Target, a DUF2147 domain-containing protein from Rhodobacterales: MRKLILWGAMALGAGPVCALEDGVNGVWLQAQDGARIKIAAINVTGDAYDVQMQDDAFGEYFLSMRPFKCVEGPEMLWCHVPYPYEIKRDVSTEATDLEYDFLFLWKPAGSYGIDMWNGVYYELESDGNGLVGTLHEMDMNVLSVPPEDGNLRPLLPKHLEPGDPDSHWLPKLVIGPQSD

Starting binder, a 76-residue minibinder: SKLRKLREEMKKEIEEIFEKYLELFKEGKMDLKEVIKKIFEPMKKLAEKFDNPDLFELIFMPILQRYMKKFEEAAQ

Predicted starting complex, target first:
């Protein structure tokens, strides 16, 4: 198992704790009423992980130069934003790389255009045997400027504004063991 | 950096395509429905040229948002 024992003790009053177990964990978007949509699986091996997006959870929407992969709701689309810069997918000290793998934009169903102000960033915290991300609003335009060389984690708290969970379709991201 | 130079190239070429169609729209030679229908193929070929689809989308989207406002203003 990972060497998180030292970090676990620090997390009681300090930085983030990665509580993910080795092996395949599920990733769900969750509505306020508890309804879940599985959007990915991650395979955790020690301090590293791989991501496999759940293709059948997403529709393809030709709103741009490649299809947008969006989860469709009755009033909204929740569109995945793939992080395009170098990422190590390292969870030894913090969950930040996981947060970057699950960036979204929302848009109203049936409306034209895309508003980069409608960015969604799930800030992950430990929750039992997994992680729960709470929705923060982010202007995705910050990603249009590449980070400086060597800066692998350029998104900072100043880029995030906590969202009101009652005003968003999918205010939570849940990551944890896939109970059979 | 190489990524910042690539960004500037992408931005410039994307803007040139949008400006071409915005001018046709302003001159009354093409309505918005025609612009949407016709701009896709040149823009798709540009995206294929750069062969970096996730970066291209991130650079393209704020430009698209900005030009949608320009088309709306021109439509008044």

The site is mostly loops, around target Ser64–Phe68, Pro82–Tyr85, Ile114–Met116 and Val145–Pro146, with a short helical stretch at Met140–Ser144. All structures and binding effects here are computed, not measured. Each design changes the binder and is compared with the parent, the best design so far.

Binder Arg7, in helix 1, hydrogen-bonds to the backbone of target Ser144 and touches Val145 and Pro146; binder Leu64 has no lasting contact. Do R7Q and L64I weaken or strengthen binding?

Prediction: Neither; it is steady. Gln7 keeps the hydrogen bond, suggesting that it needs no positive charge, and Ile64 only grazes the target.

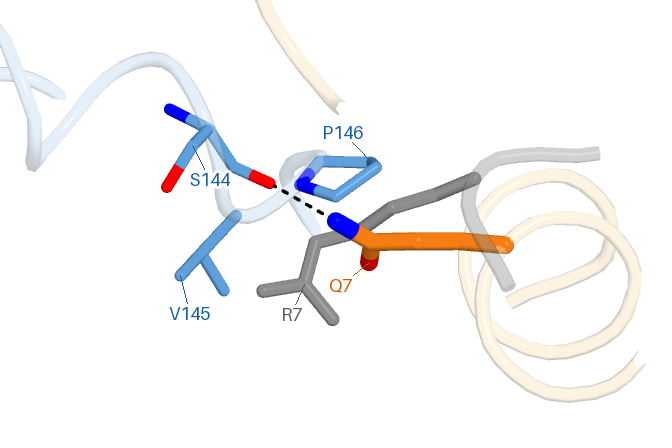
R7Q near target Ser144, Val145 and Pro146, with the old side chain gray, the new orange and target residues blue. In every panel, a dashed line is a polar contact in that particular model; the text goes by what most predictions agree on, which may be fewer bonds.

Binder Arg4 hydrogen-bonds to the backbone of target Pro146; binder Met61, in helix 3, lies against target Ile114 and Met116. Will R4Q and M61A let the binder engage more strongly?

Prediction: No, about as strongly. Gln4 preserves the bond and Ala61 still reaches target Met116, which may explain the tolerance.

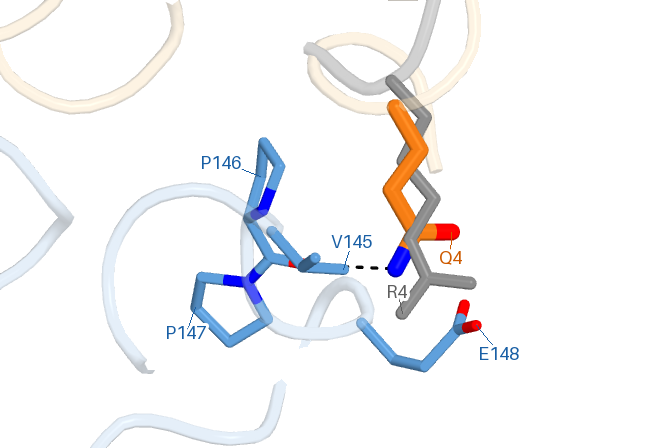
R4Q near target Pro146 and Glu148.

Binder Ser1 grazes target Asp149; binder Glu57 hydrogen-bonds to target Ser64 and the Met65 backbone, beside Arg66. Could S1Y and E57I weaken the interaction?

Prediction: Yes, they likely weaken it. No reliable complex emerges. Isoleucine's side chain cannot hydrogen-bond, making E57I the likelier cause.

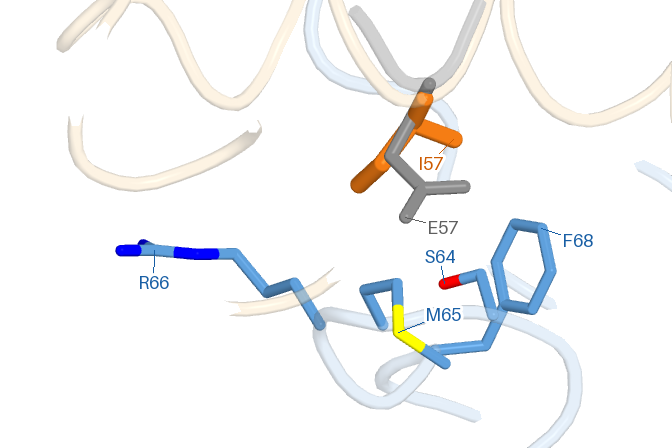
E57I near target Ser64, Met65 and Arg66.

In helix 2, binder Lys44 brushes target Met65, and binder Ala47 has no lasting contact. Do K44R and A47Y weaken or strengthen binding?

Prediction: They strengthen it, and this design becomes the parent. Arg44 remains peripheral, while Tyr47 reaches target Met65 and Arg66. Its ring probably covers surface that alanine cannot, though neither change is tested alone.

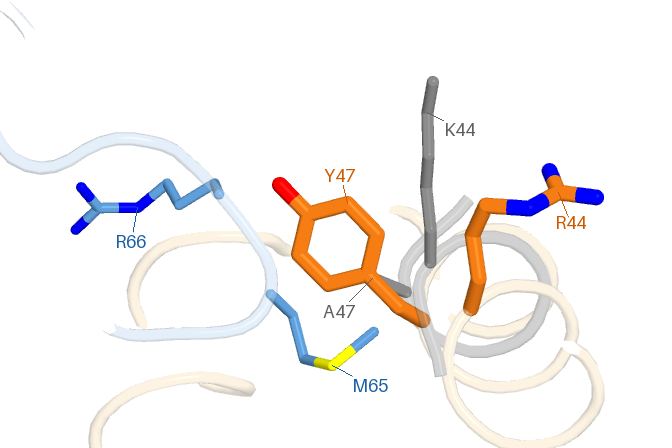
A47Y and K44R near target Met65 and Arg66.

Binder Phe40 rests against target Met65; binder Glu57 hydrogen-bonds along the target's Ser64–Arg66 loop. Will F40L and E57M give stronger engagement?

Prediction: No, far weaker, with no dependable binding arrangement. Methionine lacks glutamate's carboxylate and leucine offers less surface than phenylalanine; either loss could matter.

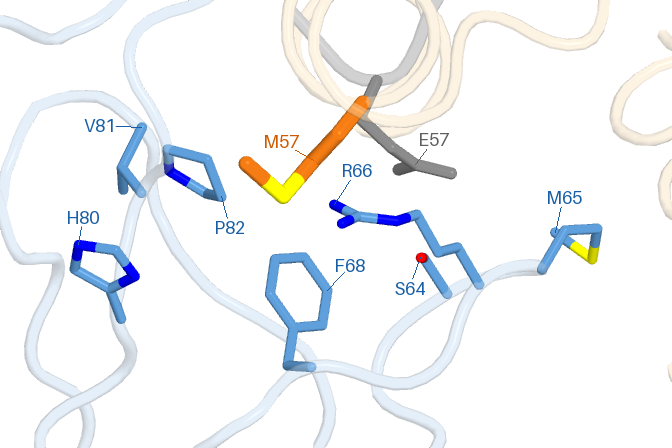
E57M near target Ser64, Arg66 and Phe68.

Binder Leu55 touches target Tyr85, while binder Glu57 holds the Ser64–Arg66 loop. Could L55W and E57G weaken the interaction?

Prediction: Yes, probably greatly. The binder's placement becomes uncertain. Glycine removes the side-chain bonds and may loosen helix 3, while tryptophan may crowd its neighbors.

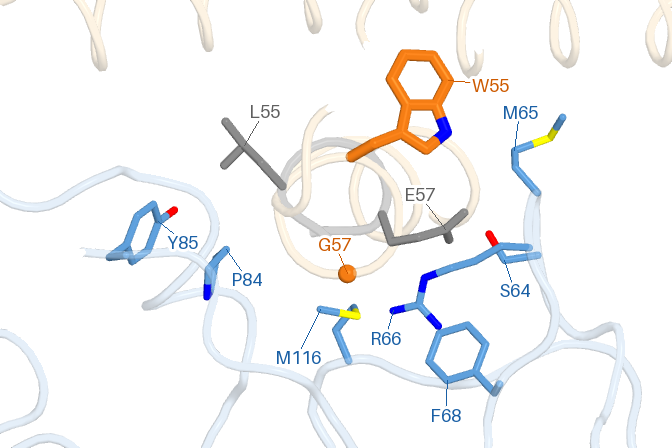
E57G and L55W overlaid on the parent's pose, near target Arg66 and Tyr85.

Binder Asp54 forms a salt bridge with target Arg66 and touches Pro82; binder Phe60 meets target Met65. Do D54A and F60Y weaken or strengthen binding?

Prediction: They weaken it sharply, leaving no trustworthy complex. Losing the charge pair is a plausible cause, although tyrosine's added hydroxyl may contribute.

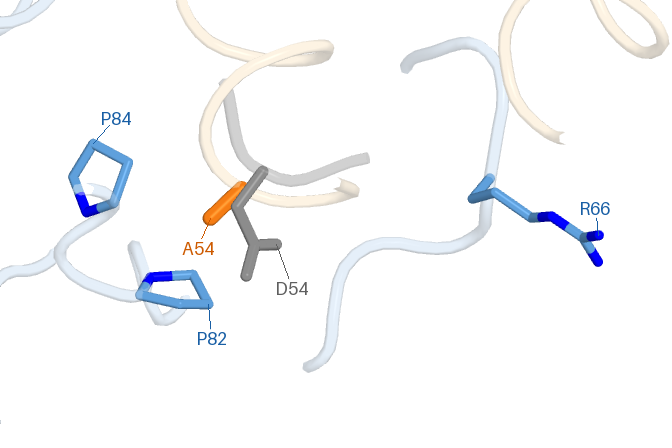
D54A near target Arg66, Pro82 and Pro84.

In this parent, binder Arg4 pairs with target Glu148 and bonds to Pro146. Binder Leu55 meets target Tyr85, and binder Glu57 the Ser64–Arg66 loop. Will R4W, L55Y and E57Y give stronger engagement?

Prediction: No, weaker. Trp4 touches target Val145 and Pro146, Tyr55 bonds to the target's Ser144 backbone, and Tyr57 reaches target Phe68 and Leu105. These gains apparently cannot repay the polar bonds lost at 4 and 57.

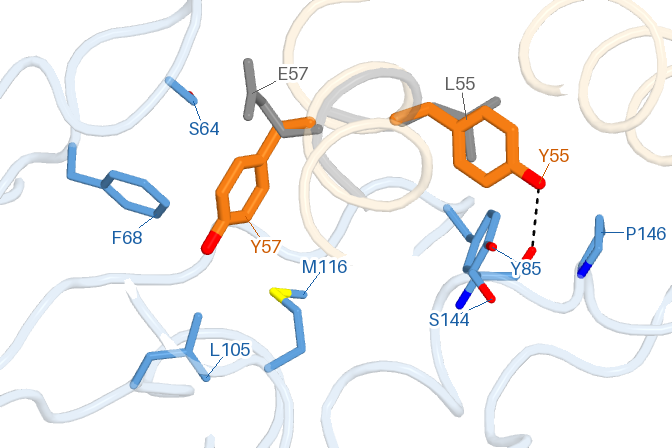
E57Y and L55Y near target Phe68, Leu105 and Ser144.

Binder Leu55 and Phe60 contact target Tyr85 and Met65, respectively. Could L55Y and F60W weaken the interaction?

Prediction: Yes, likely by a lot. Yet both contacts survive, Tyr55 adds target Pro84, and Trp60 hydrogen-bonds to target Ser64. The contacts do not explain the drop.

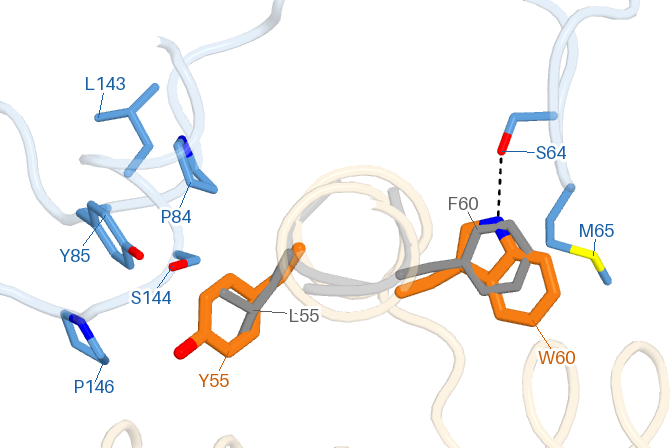
L55Y and F60W near target Ser64, Met65, Pro84 and Tyr85.

Binder Arg4 and Asp54 form salt bridges with target Glu148 and Arg66, respectively. Do R4K and D54W weaken or strengthen binding?

Prediction: They weaken it greatly, and the binder finds no convincing position. Lysine keeps its site positive, so suspicion falls on replacing the small, acidic Asp54 with a bulky neutral ring.

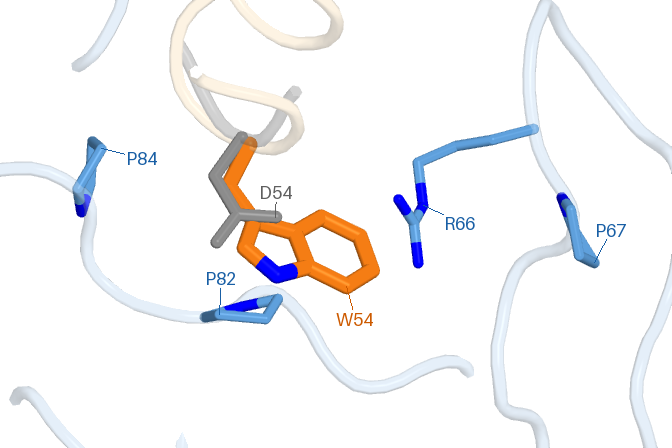
D54W near target Arg66 and Pro82.

Binder Arg44 skims target Met65, binder Glu57 bonds beside target Arg66, and binder Gln65 bonds to target Asp115 and touches Trp117. Will R44Q, E57K and Q65R give stronger engagement?

Prediction: No, much weaker, with no reliable complex. Lys57 would put a positive charge beside target Arg66, so repulsion may be partly responsible.

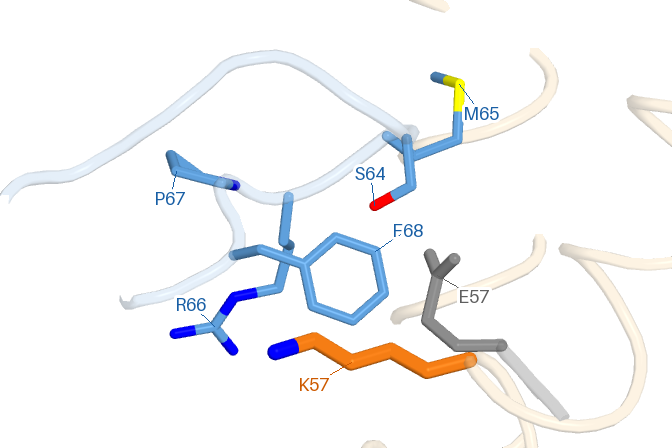
E57K near target Ser64 and Arg66.

Next to binder Glu57 and its loop bonds, binder Leu58 nestles against target Pro84 and Leu143. Could E57Q and L58D weaken the interaction?

Prediction: Yes, probably severely; the binding arrangement is unresolved. Burying aspartate against nonpolar residues should be costly, and glutamine removes the charge at 57.

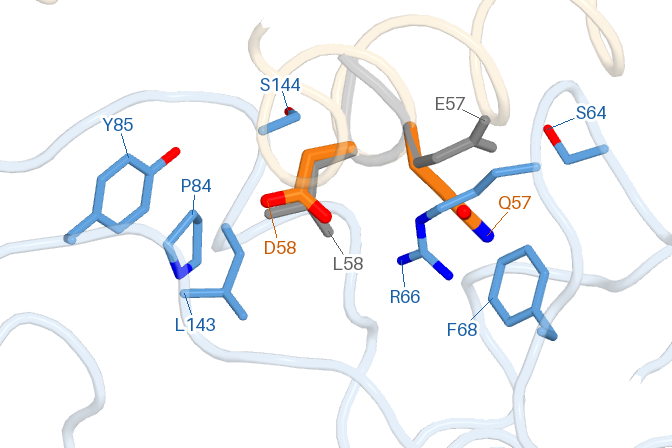
E57Q and L58D overlaid on the parent's pose, near target Arg66, Pro84 and Leu143.

Binder Arg7 bonds to target Ser144, which binder Ile59 just brushes; binder Glu57 bonds to target Ser64 and the Met65 and Arg66 backbone. Do R7K, E57Q and I59L weaken or strengthen binding?

Prediction: They weaken it. Lys7 keeps its bond and Leu59 meets target Ser144 and Pro146. Gln57 retains the bond to target Ser64 but loses those to the backbone, hinting that even a close neutral mimic falls short.

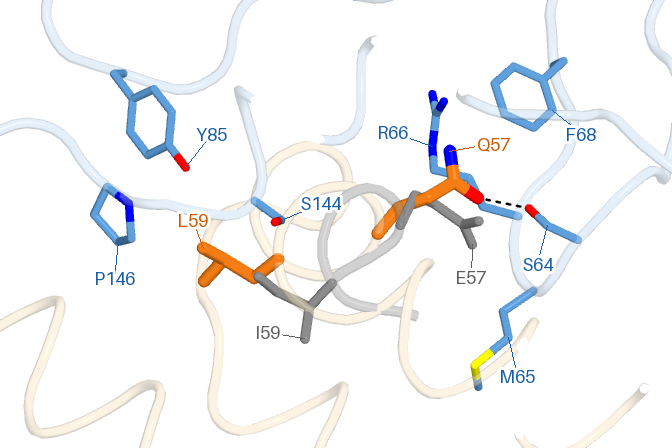
E57Q and I59L near target Ser64, Arg66, Ser144 and Pro146.

Binder Ser1 skims target Asp149, binder Leu3 touches target Tyr85 and Pro146, and binder Leu55 shares Tyr85. Will S1R, L3I and L55W give stronger engagement?

Prediction: No, weaker. Arg1 finds no lasting partner, Ile3 loses target Tyr85, and Trp55 reaches target Pro146 and bonds to the Ser144 backbone. Binder Arg4 loses its salt bridge, perhaps because the large ring nudges helix 1.

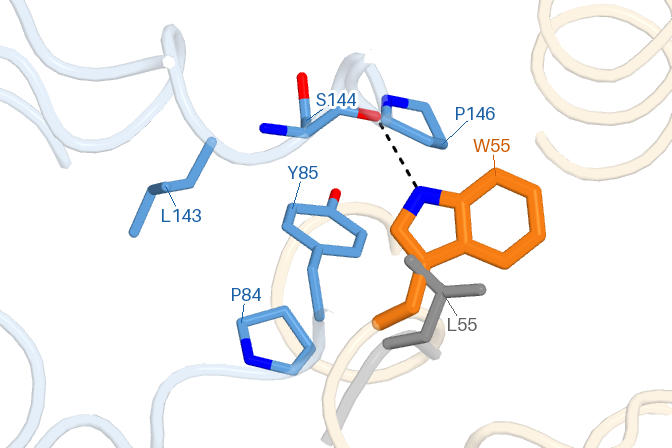
L55W near target Tyr85, Ser144 and Pro146.

Binder Leu55 leans on target Tyr85, while binder Phe56 only grazes target Met65 in this parent. Could L55V and F56M weaken the interaction?

Prediction: Unlikely; they should strengthen it, and both carry forward. Val55 touches target Pro84 and Tyr85, binder Leu58 gains Tyr85, and Met56 has no lasting contact. Smaller side chains may help helix 3 settle, but the credit cannot be divided.

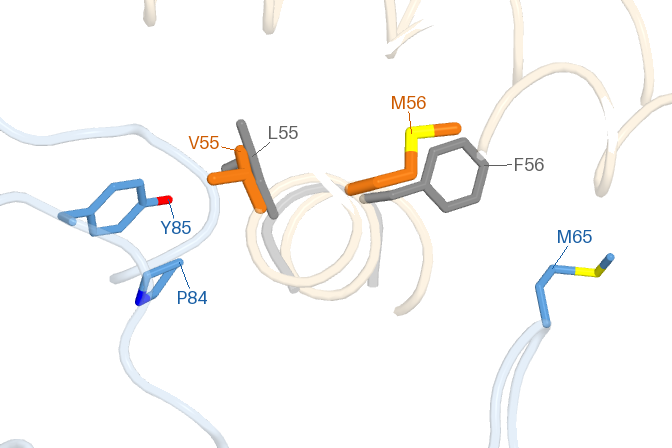
L55V and F56M near target Met65, Pro84 and Tyr85.

Binder Arg4 pairs with target Glu148, binder Tyr47 touches target Met65, and binder Glu57 now forms a salt bridge with target Arg66. Do R4M, Y47Q and E57L weaken or strengthen binding?

Prediction: They weaken it greatly, leaving no credible placement. Removing the salt-bridging charges and an aromatic ring together probably costs too much.

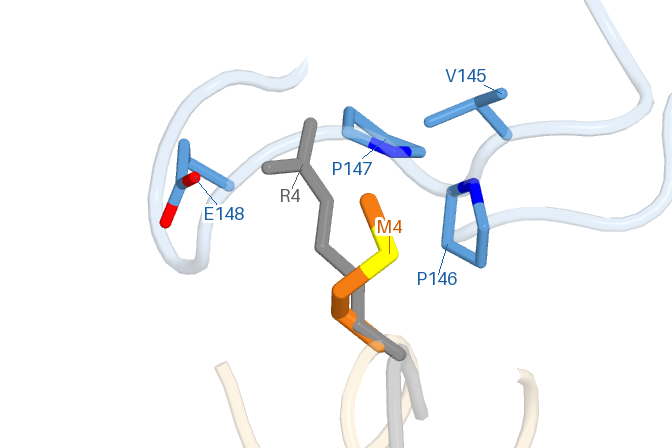
R4M near target Pro146 and Glu148.

Binder Leu3 lies against target Tyr85 and Pro146, and binder Pro62 against target Asn141. Will L3Q and P62F give stronger engagement?

Prediction: No, far weaker, and the complex is uncertain. Polar glutamine may suit Leu3's nonpolar niche poorly, or phenylalanine may not fit in this setting.

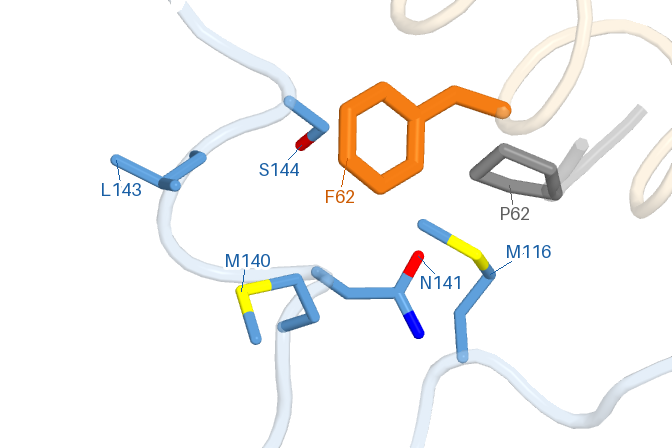
P62F near target Met116, Asn141 and Leu143.

Binder Arg7 bonds to the target's Ser144 backbone, binder Val55 touches target Pro84 and Tyr85, and binder Pro62 meets target Asn141. Could R7Y, V55L and P62F weaken the interaction?

Prediction: Unlikely; they should strengthen it, and all carry forward. Tyr7 keeps the bond, Leu55 retains target Pro84, and binder Phe62 spreads across target Met116, Met140, Asn141, Leu143 and Ser144. The binder shifts, bringing its Leu32 and Ile36 against target Tyr112. The ring at 62 probably fills a largely nonpolar patch, so the preceding loss may reflect L3Q or the absence of these companion changes.

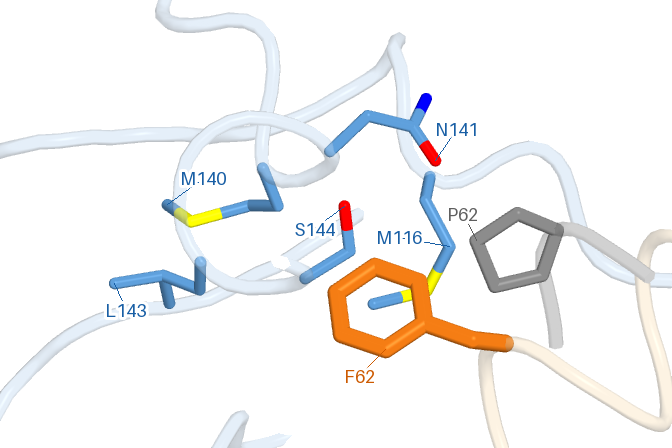
P62F near target Met116, Met140, Asn141, Leu143 and Ser144.

This last design is the best overall, predicted to bind far better than the start, with a confidently modelled interface. It carries R7Y, K44R, A47Y, F56M and P62F: SKLRKLYEEMKKEIEEIFEKYLELFKEGKMDLKEVIKKIFEPMRKLYEKFDNPDLMELIFMFILQRYMKKFEEAAQ

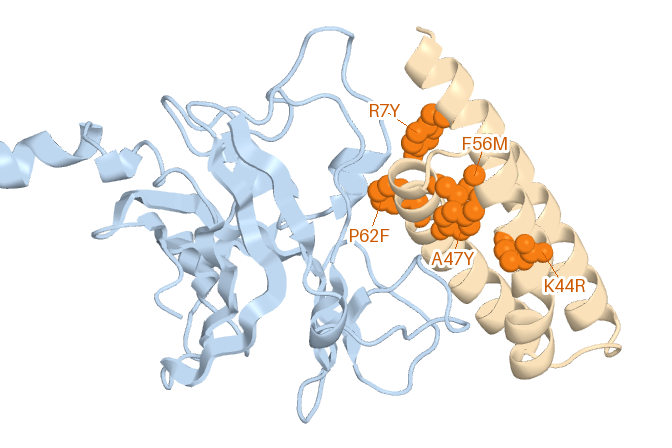
The final complex, with the target pale blue, the binder pale orange and side chains that differ from the start as orange spheres.

For this target, the predictions favor acidic binder residues at 54 and 57, facing target Arg66. Every design replacing either fares worse, though always alongside other changes. Nonpolar contacts appear to carry much of the rest: binder Leu3 against target Tyr85 and Pro146, binder Leu58 against target Pro84 and Leu143, and binder Phe40, Tyr47 and Phe60 along the target's Phe62–Phe68 loop. Binder position 55 suits valine or leucine, and 62 suits phenylalanine in the final setting. Binder positions 4 and 7 favor hydrogen-bond donors for the target's Pro146 and Ser144 backbone.

The predictions argue against removing the acidic charges, putting polar side chains at binder positions 3 or 58, placing large rings at 55, or enlarging Phe60. Extra contacts alone do not ensure better predicted binding.